Engineer: The target is the RPA43 OB domain-containing protein from Emiliania huxleyi.

Target sequence: MPAPSEASSSLKWIHCKFSMQLSPAHLADVRAGIGEQLGNSMLRYNTSLGGVALMFDRLAIKSDLAVISSDAPVVFVPIEVRLLVFAPEVGQRMEATVLRHGSDHLALLAHGLVNVTIPHRTAAADAAAGDAPAGGSGEDGGGGGGGGGGGRSNGFADGAMPAVGESVPFDVRALHVSDGLLTVLGELS

Starting minibinder: LKRNPQRPDESPYEWHKRIGASGNPFGDIIDPEPLTVEELREVIKFARDNPDVKKFLGPKPKNEEDKQNILKFFEDMLEILEKAQ

Structure prediction before any mutation:
């Protein structure tokens, strides 16, 4: 089971002041434009927040303070908003469900939303020494449970490989962000 | 967490232009609040009792499976927070 205190430290409300850039085409319906941009940023990693924004509330649009740039055909709209942010940390314990077995890794899904990759233990030691190149590449592997449904390791060195569909605990070893998408690199305990 | 507060000699106009034009819309933080178990229970209750989750200003589910994945995340987080008490 994950440590309760670590999970509680990774999920928080952050009250933010933003200056949202809108094209003049959105001036007829600024609220819709702002809501659309905020919605498009949800479930994506934001480096300024240090985590994934999951939802927002208490949106206040300061349209009476909107700023028209003379240098570009854009409008800057000040907003205040409260964001719920998920910010997992290296060393944190999590659980995830195995989606498939890759050739040198497990591909997993944590809490229904968070992509997780756990490399084979010998490969994990090498990969954990640096950035995890291609850590998300496991999506290509139809790597099929070629172990014959049962109990045979599918190329992993450890004696009991988790089955597809099994929920397993792991330790967070790294966070990989590519194109706004978070992938957690884990290690079996 | 990166902050871009208004500078002392910067007007509100100049400040919002600067942070908006930076490609990073983030300006400043008004003190973070801890997440409470009660708040999360309320979020989950509204989502389960209301098939349309549009009352929460956040990601719109693309389909029923996506809605269930979002709910599972919040339910798992609630369980973790309750055990931390």
């Amino acid at each position: 089971m994950p440590a309760p205190s670590e999970a509680s430290s990774s999920l928080k409300w952050i009250h933010c002041k933003f200056s949202m850039q809108l094209s003049p085409a959105h001036l007829a319906d600024v609220r819709a434009g702002i809501g659309e941009q905020l919605g498009n940023s949800m479930l994506r990693y934001n480096t300024s927040l240090g985590g994934v924004a999951l939802m927002f509330d208490r949106l206040a649009i300061k349209s009476d303070l909107a700023v028209i740039s003379s240098d570009a055909p854009v409008v800057f709209v000040p907003i205040e908003v409260r964001l719920l942010v998920f910010a997992p940390e290296v060393g944190q314990r999590m659980e995830a469900t195995v989606l498939r077995h890759g050739s040198d890794h497990l591909a997993l899904l944590a809490h229904g939303l968070v992509n997780v990759t756990i490399p084979h233990r010998t490969a994990a030691a090498d990969a954990a020494a640096g950035d995890a190149p291609a850590g998300g590449s496991g999506e290509d592997g139809g790597g099929g449970g070629g172990g014959g449904g049962g109990g045979r390791s599918n190329g992993f060195a450890d004696g009991a490989m988790p089955a597809v569909g099994e929920s397993v605990p792991f330790d967070v070893r790294a966070l990989h962000v590519s194109d706004g998408l978070l992938t957690v690199l884990g290690e079996l305990s | 967490l990166k902050r871009n507060p208004q500078r002392p000699d910067e007007s509100p106009y100049e400040w919002h232009k600067r942070i908006g034009a930076s490609g990073n819309p983030f300006g400043d933080i008004i003190d973070p609040e801890p997440l409470t178990v009660e708040e999360l229970r309320e979020v989950i209750k509204f989502a389960r009792d209301n098939p349309d989750v549009k009352k929460f200003l956040g990601p719109k589910p693309k389909n029923e499976e996506d809605k269930q994945n979002i709910l599972k995340f919040f339910e798992d987080m609630l369980e973790i927070l309750e055990k931390a008490q």

Analyst: All structures and binding changes here come from computer predictions, not laboratory measurements.

Engineer: The first candidate changes binder Leu35 to Ile, in the loop before helix 2. What happens?

Analyst: Predicted affinity rises sharply, and this candidate becomes the parent. Both side chains sit against target Leu11, Trp13 and Leu84, but Ile35 adds a backbone hydrogen bond with Leu11. Binder Leu40 and Phe73 also reach that leucine, although binder His16 loses a hydrogen bond to target Ser19. Isoleucine branches close to the backbone and favors extended conformations, which may help the two chains pair.

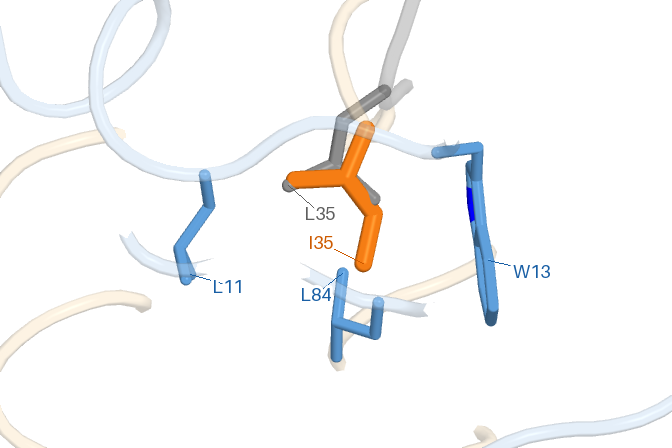
Binder Leu35 to Ile, with the old side chain gray, the new one orange, and target Leu11, Trp13 and Leu84 blue. These views use one predicted model apiece and draw its polar contacts as dashes; a bond that most other predictions lack is treated as absent in the text.

Engineer: What about Pro32 to Ser, in the same loop?

Analyst: Predicted binding is essentially unchanged, so the parent stays. Proline rests on target Lys12, whereas serine only grazes Lys12, Trp13 and Ile14. Binder Asp31 gains a backbone hydrogen bond with target His15, perhaps offsetting the lost packing.

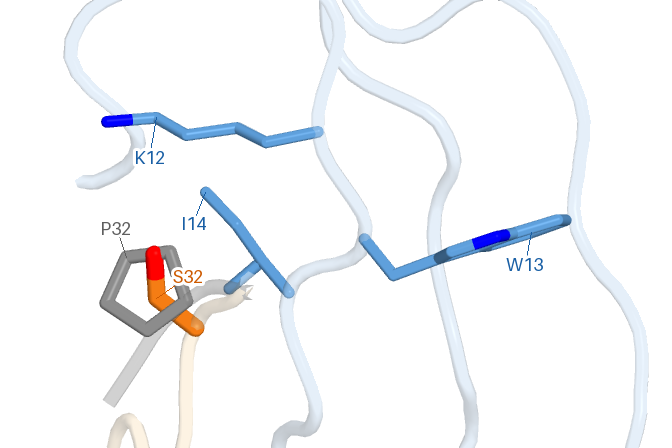
Binder Pro32 to Ser, beside target Lys12, Trp13 and Ile14.

Engineer: And Pro61 to Ile, in the loop after helix 3?

Analyst: Predicted affinity holds level, and the mutation is not kept. Proline has no lasting contact, while isoleucine reaches target Leu43. Binder Pro59 leaves that same leucine, so one hydrophobic contact may simply replace another.

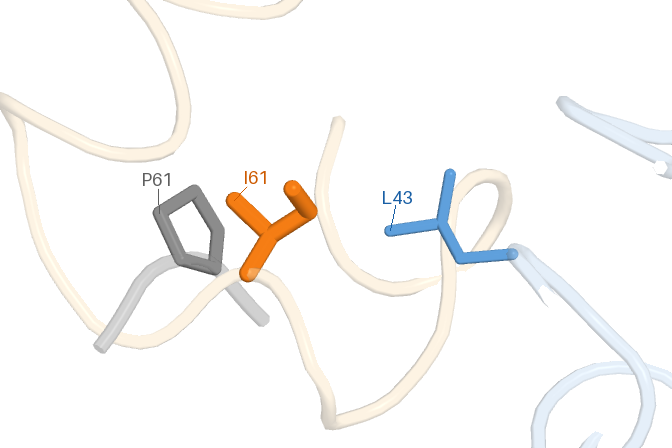
Binder Pro61 to Ile, with target Leu43.

Engineer: Suppose His16 to Phe in helix 1 comes with two loop mutations, Pro25 to Leu and Pro32 to Tyr.

Analyst: That combination is predicted to impair binding and is set aside. His16 lies against target Phe76, but Phe16 merely brushes target Gln21. Position 25 hardly meets target Phe18 either way, and Tyr32 adds target Ile14 to the Lys12 contact. Losing the Phe76 packing could be the cost, but the three effects cannot be separated.

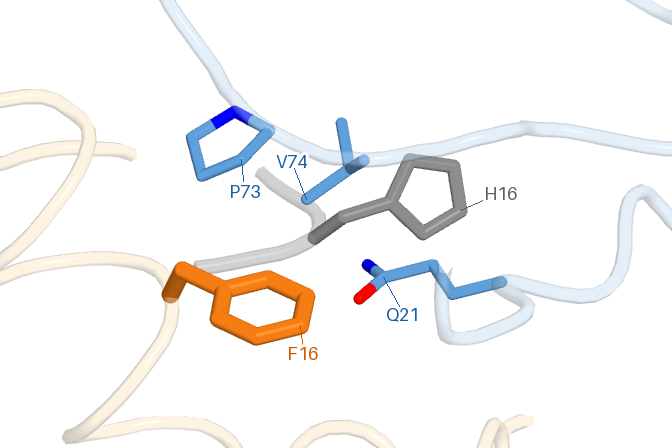
Binder His16 to Phe near target Gln21, Pro73 and Val74, with the old binder overlaid on the new pose.

Engineer: How does Leu40 to Glu in helix 2 fare, together with Phe73 to Trp and Asp76 to Asn in helix 4?

Analyst: This is expected to be a weaker binder, so the parent stands. The pose shifts. Phe73 nestles among target Leu11, Leu54, Phe86, His111, Leu113 and Val114, whereas Trp73 meets Leu43 and Leu54 and lacks the backbone bond to His111. Asn76 loses the aspartate's hydrogen bond to that histidine, and Glu40 trades packing on target Leu11 for a hydrogen bond to Ser9. Tryptophan may be too large for the pocket, though any of the three could contribute.

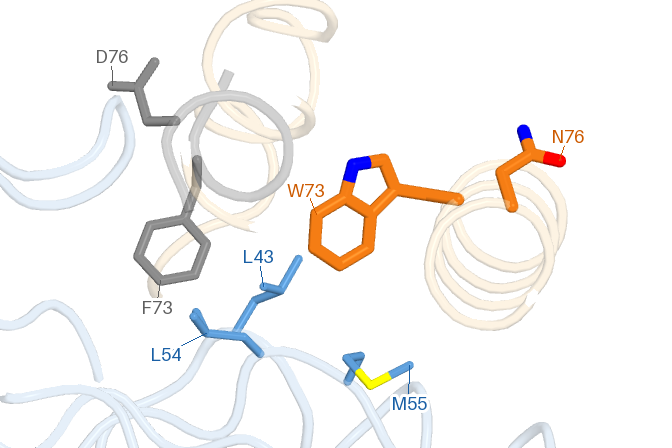
Binder Phe73 to Trp and Asp76 to Asn near target Leu43, Leu54 and Met55, with the old binder overlaid on the new pose.

Engineer: What does Val43 to Phe do in helix 2?

Analyst: Predicted affinity falls, and valine stays. Valine touches target Met55 and Leu84, while phenylalanine keeps only Met55. Binder Leu40 and Phe73 also lose contact with target Leu11, suggesting that the bulky ring disturbs the surrounding packing.

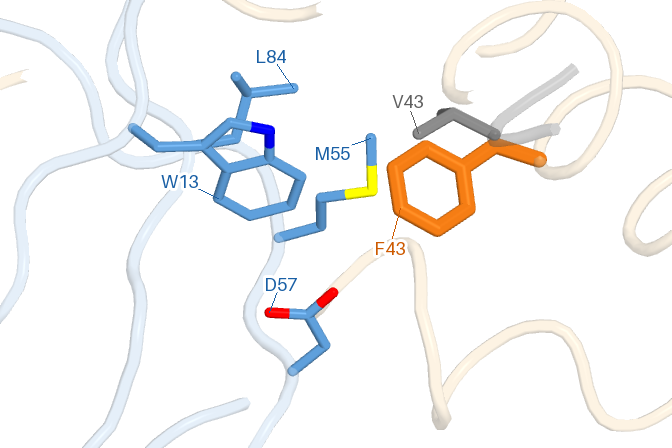
Binder Val43 to Phe, among target Trp13, Met55, Asp57 and Leu84.

Engineer: And Phe73 to His, on its own?

Analyst: It is predicted to impair binding severely and is dropped. No reliable bound arrangement emerges, so the new contacts cannot be described. The phenylalanine occupies a largely hydrophobic target pocket, which a smaller, more polar ring probably fills poorly.

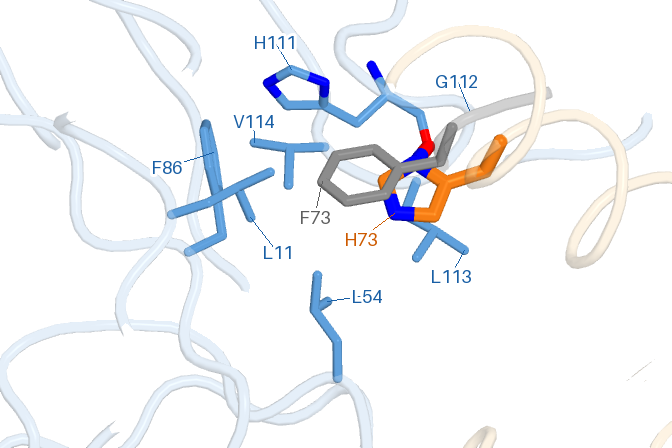
Binder Phe73 to His, with target Leu11, Leu54, Phe86, His111, Leu113 and Val114.

Engineer: How about Asn24 to Gln, in the loop after helix 1?

Analyst: Expected binding is about the same, leaving the parent in place. Asparagine hydrogen-bonds to target Ser48. The longer glutamine instead bonds to target Gln37 and makes a backbone hydrogen bond with Asn46, apparently an even exchange of polar partners.

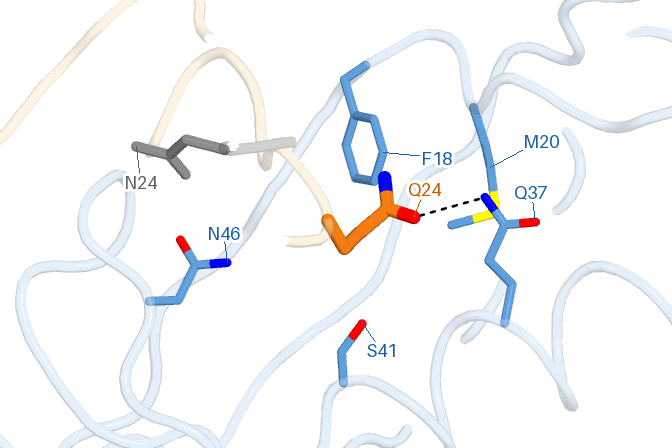
Binder Asn24 to Gln near target Phe18, Gln37 and Asn46, with the old binder overlaid on the new pose.

Engineer: In helix 3, what follows from binder Phe56 to Leu?

Analyst: A weaker binder is expected, and the mutation is not carried forward. Both residues contact target Met55, but elsewhere contacts rearrange, with binder Leu57 replacing Pro59 against target Leu43. A flat aromatic ring may suit the methionine better, although the contacts give no clear explanation.

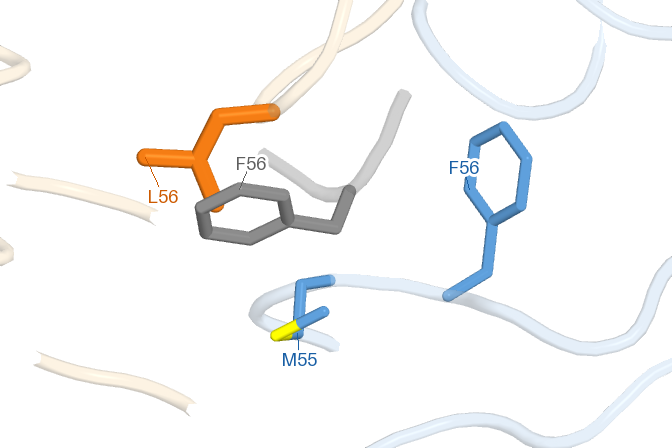
Binder Phe56 to Leu, beside target Met55 and Phe56.

Engineer: What about Ile30 to Leu, in the long loop?

Analyst: This mutation is predicted to improve binding, and the candidate becomes the parent. Leu30 keeps the backbone hydrogen bond and packing with target His15 and also reaches Lys17. Branching farther from the backbone may let it lie along the lysine's hydrocarbon stem. Binder Asn24 also settles against target Ser48.

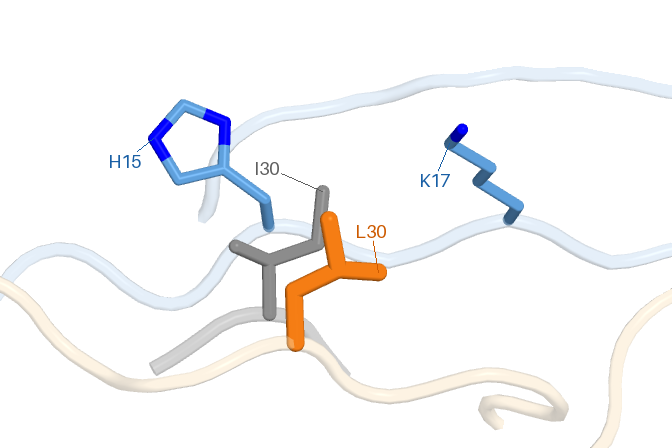
Binder Ile30 to Leu, with target His15 and Lys17.

Engineer: How does binder Phe56 to Tyr compare with that parent?

Analyst: There is no real change in predicted affinity, so phenylalanine remains. Either ring lies against target Met55 and Asp57. Alongside the leucine result, this suggests that the aromatic ring matters and the hydroxyl adds little.

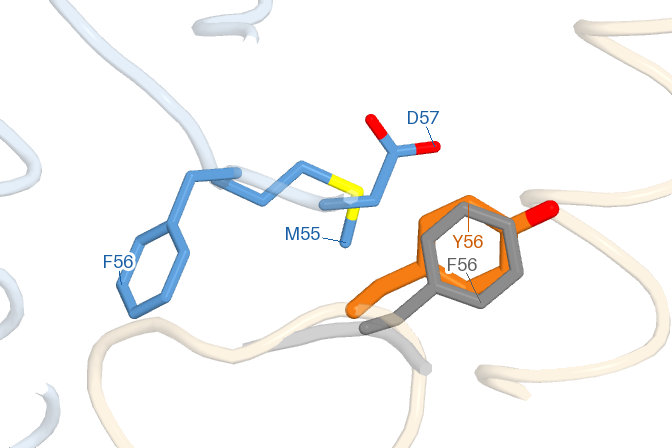
Binder Phe56 to Tyr, beside target Met55, Phe56 and Asp57.

Engineer: Take Val43 to Ile, Leu57 to Phe and Leu81 to Asn together, in helices 2, 3 and 4.

Analyst: The candidate is expected to bind about as well as the parent, which stays. Ile43 keeps target Met55 but loses Trp13. Phe57 preserves the leucine's backbone bond and packing with target Phe56. Asn81 hydrogen-bonds to target Ser9, where leucine has no consistent partner. Each mutation may be tolerated, or their effects may cancel.

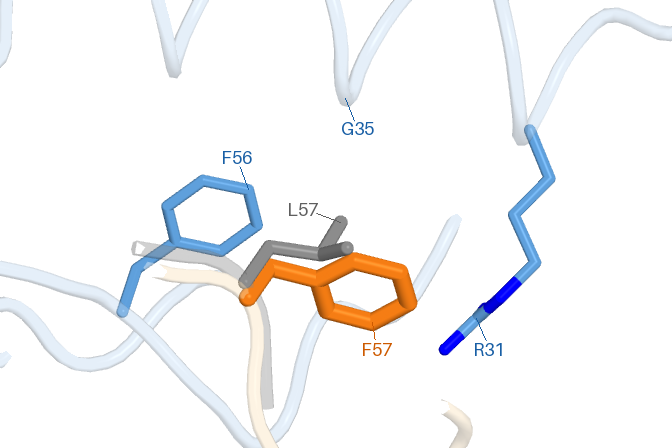
Binder Leu57 to Phe, with target Arg31, Gly35 and Phe56.

Engineer: And Ala47 to Val, in helix 2?

Analyst: Predicted affinity stays much the same, and alanine is retained. Neither residue makes a stable contact with the target, so the added hydrophobic bulk seems to go unused.

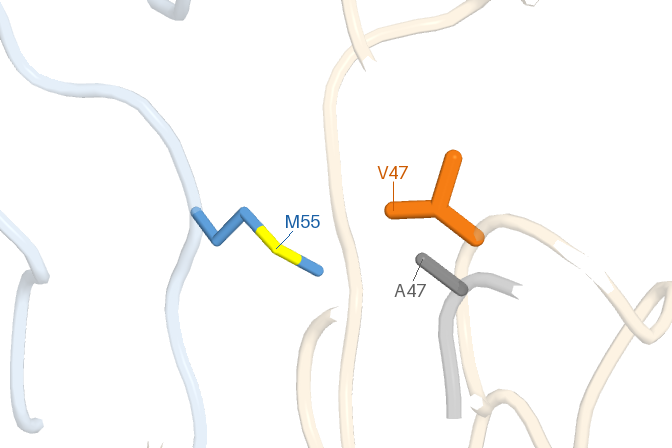
Binder Ala47 to Val, shown with target Met55.

Engineer: What happens with Asp28 to Leu, in the long loop?

Analyst: Predicted affinity falls steeply, so aspartate stays. Both residues touch target Lys17 and share a backbone hydrogen bond with it, so the local contacts do not explain the drop. Farther off, binder Pro12 loses target Ser19, Phe76 and Pro78. The negative charge may complement the lysine or help the loop position helix 1.

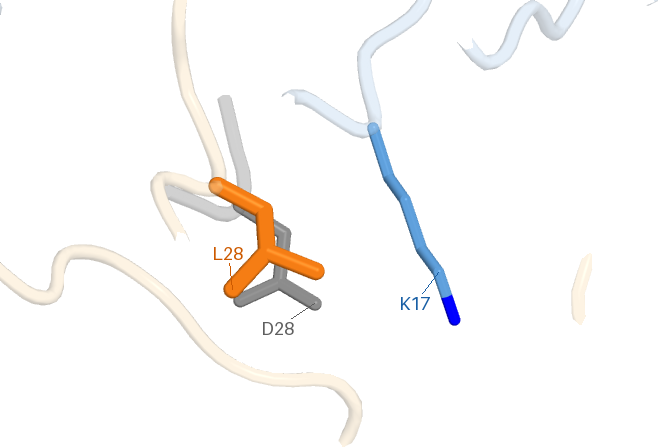
Binder Asp28 to Leu, beside target Lys17.

Engineer: What about Gly20 to Glu in helix 1, combined with the loop mutations Lys60 to Asn and Pro61 to Ile?

Analyst: This is expected to be a stronger binder, and all three mutations are kept. Lys60 only skims target Glu36, whereas Asn60 hydrogen-bonds to target Arg44 and the Met42 backbone and rests against Leu43 and Arg44. Ile61 again takes over target Leu43 from binder Pro59. Glu20 just brushes target Gln21, where glycine has no regular contact. Since Pro61 to Ile alone makes little difference in an earlier parent, the new hydrogen bonds are a plausible explanation, but no candidate isolates them.

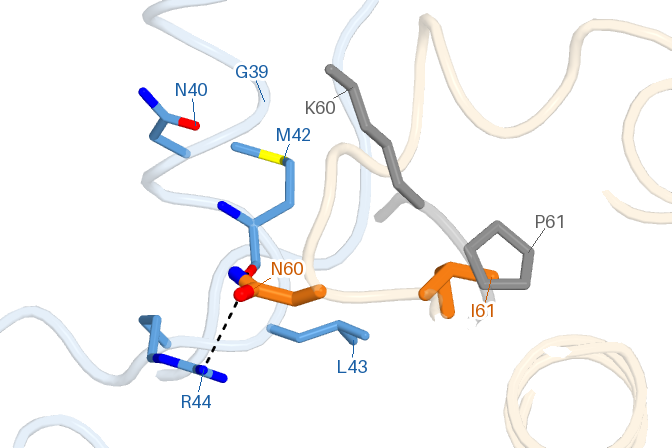
Binder Lys60 to Asn and Pro61 to Ile near target Met42, Leu43 and Arg44, with the old binder overlaid on the new pose.

Engineer: Which candidate ranks best overall?

Analyst: That one, carrying Gly20 to Glu, Ile30 to Leu, Leu35 to Ile, Lys60 to Asn and Pro61 to Ile. Its predicted binding is far better than the starting design's, and its interface is modelled with confidence.

Final sequence: LKRNPQRPDESPYEWHKRIEASGNPFGDILDPEPITVEELREVIKFARDNPDVKKFLGPNIKNEEDKQNILKFFEDMLEILEKAQ

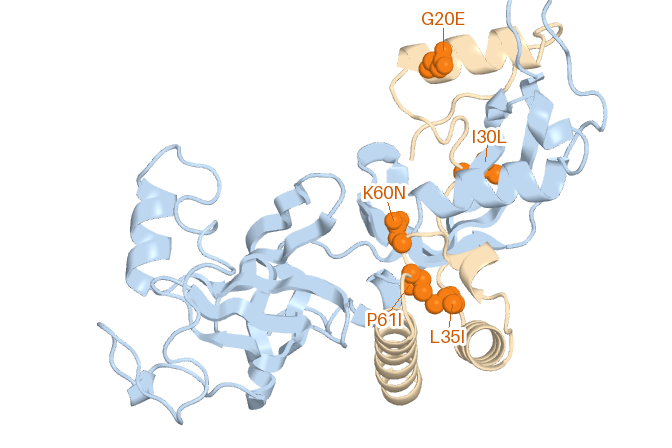
The final complex, with the target pale blue, the binder pale orange, and side chains that differ from the start as orange spheres.

Engineer: So what does this target want from a binder?

Analyst: The predictions favor an extended loop whose backbone, at binder positions 28, 30, 33 and 35, pairs with target Lys17, His15, Trp13 and Leu11. Along it, they prefer aspartate at 28, leucine at 30 and isoleucine at 35, so even the choice between two isomers depends on the site.

On the binder's helices, they favor phenylalanine at 73 in the hydrophobic pocket, with an aromatic ring at 56 and a compact hydrophobic residue at 43 against target Met55. Binder Asn60 and Ile61, beside target Met42, Leu43 and Arg44, are favored as a set with binder Glu20.

They argue most strongly against histidine at 73 and leucine at 28, and also against a bulky ring at 43 or losing the ring at 56. A new contact often brings no predicted gain when an existing one is lost along the way.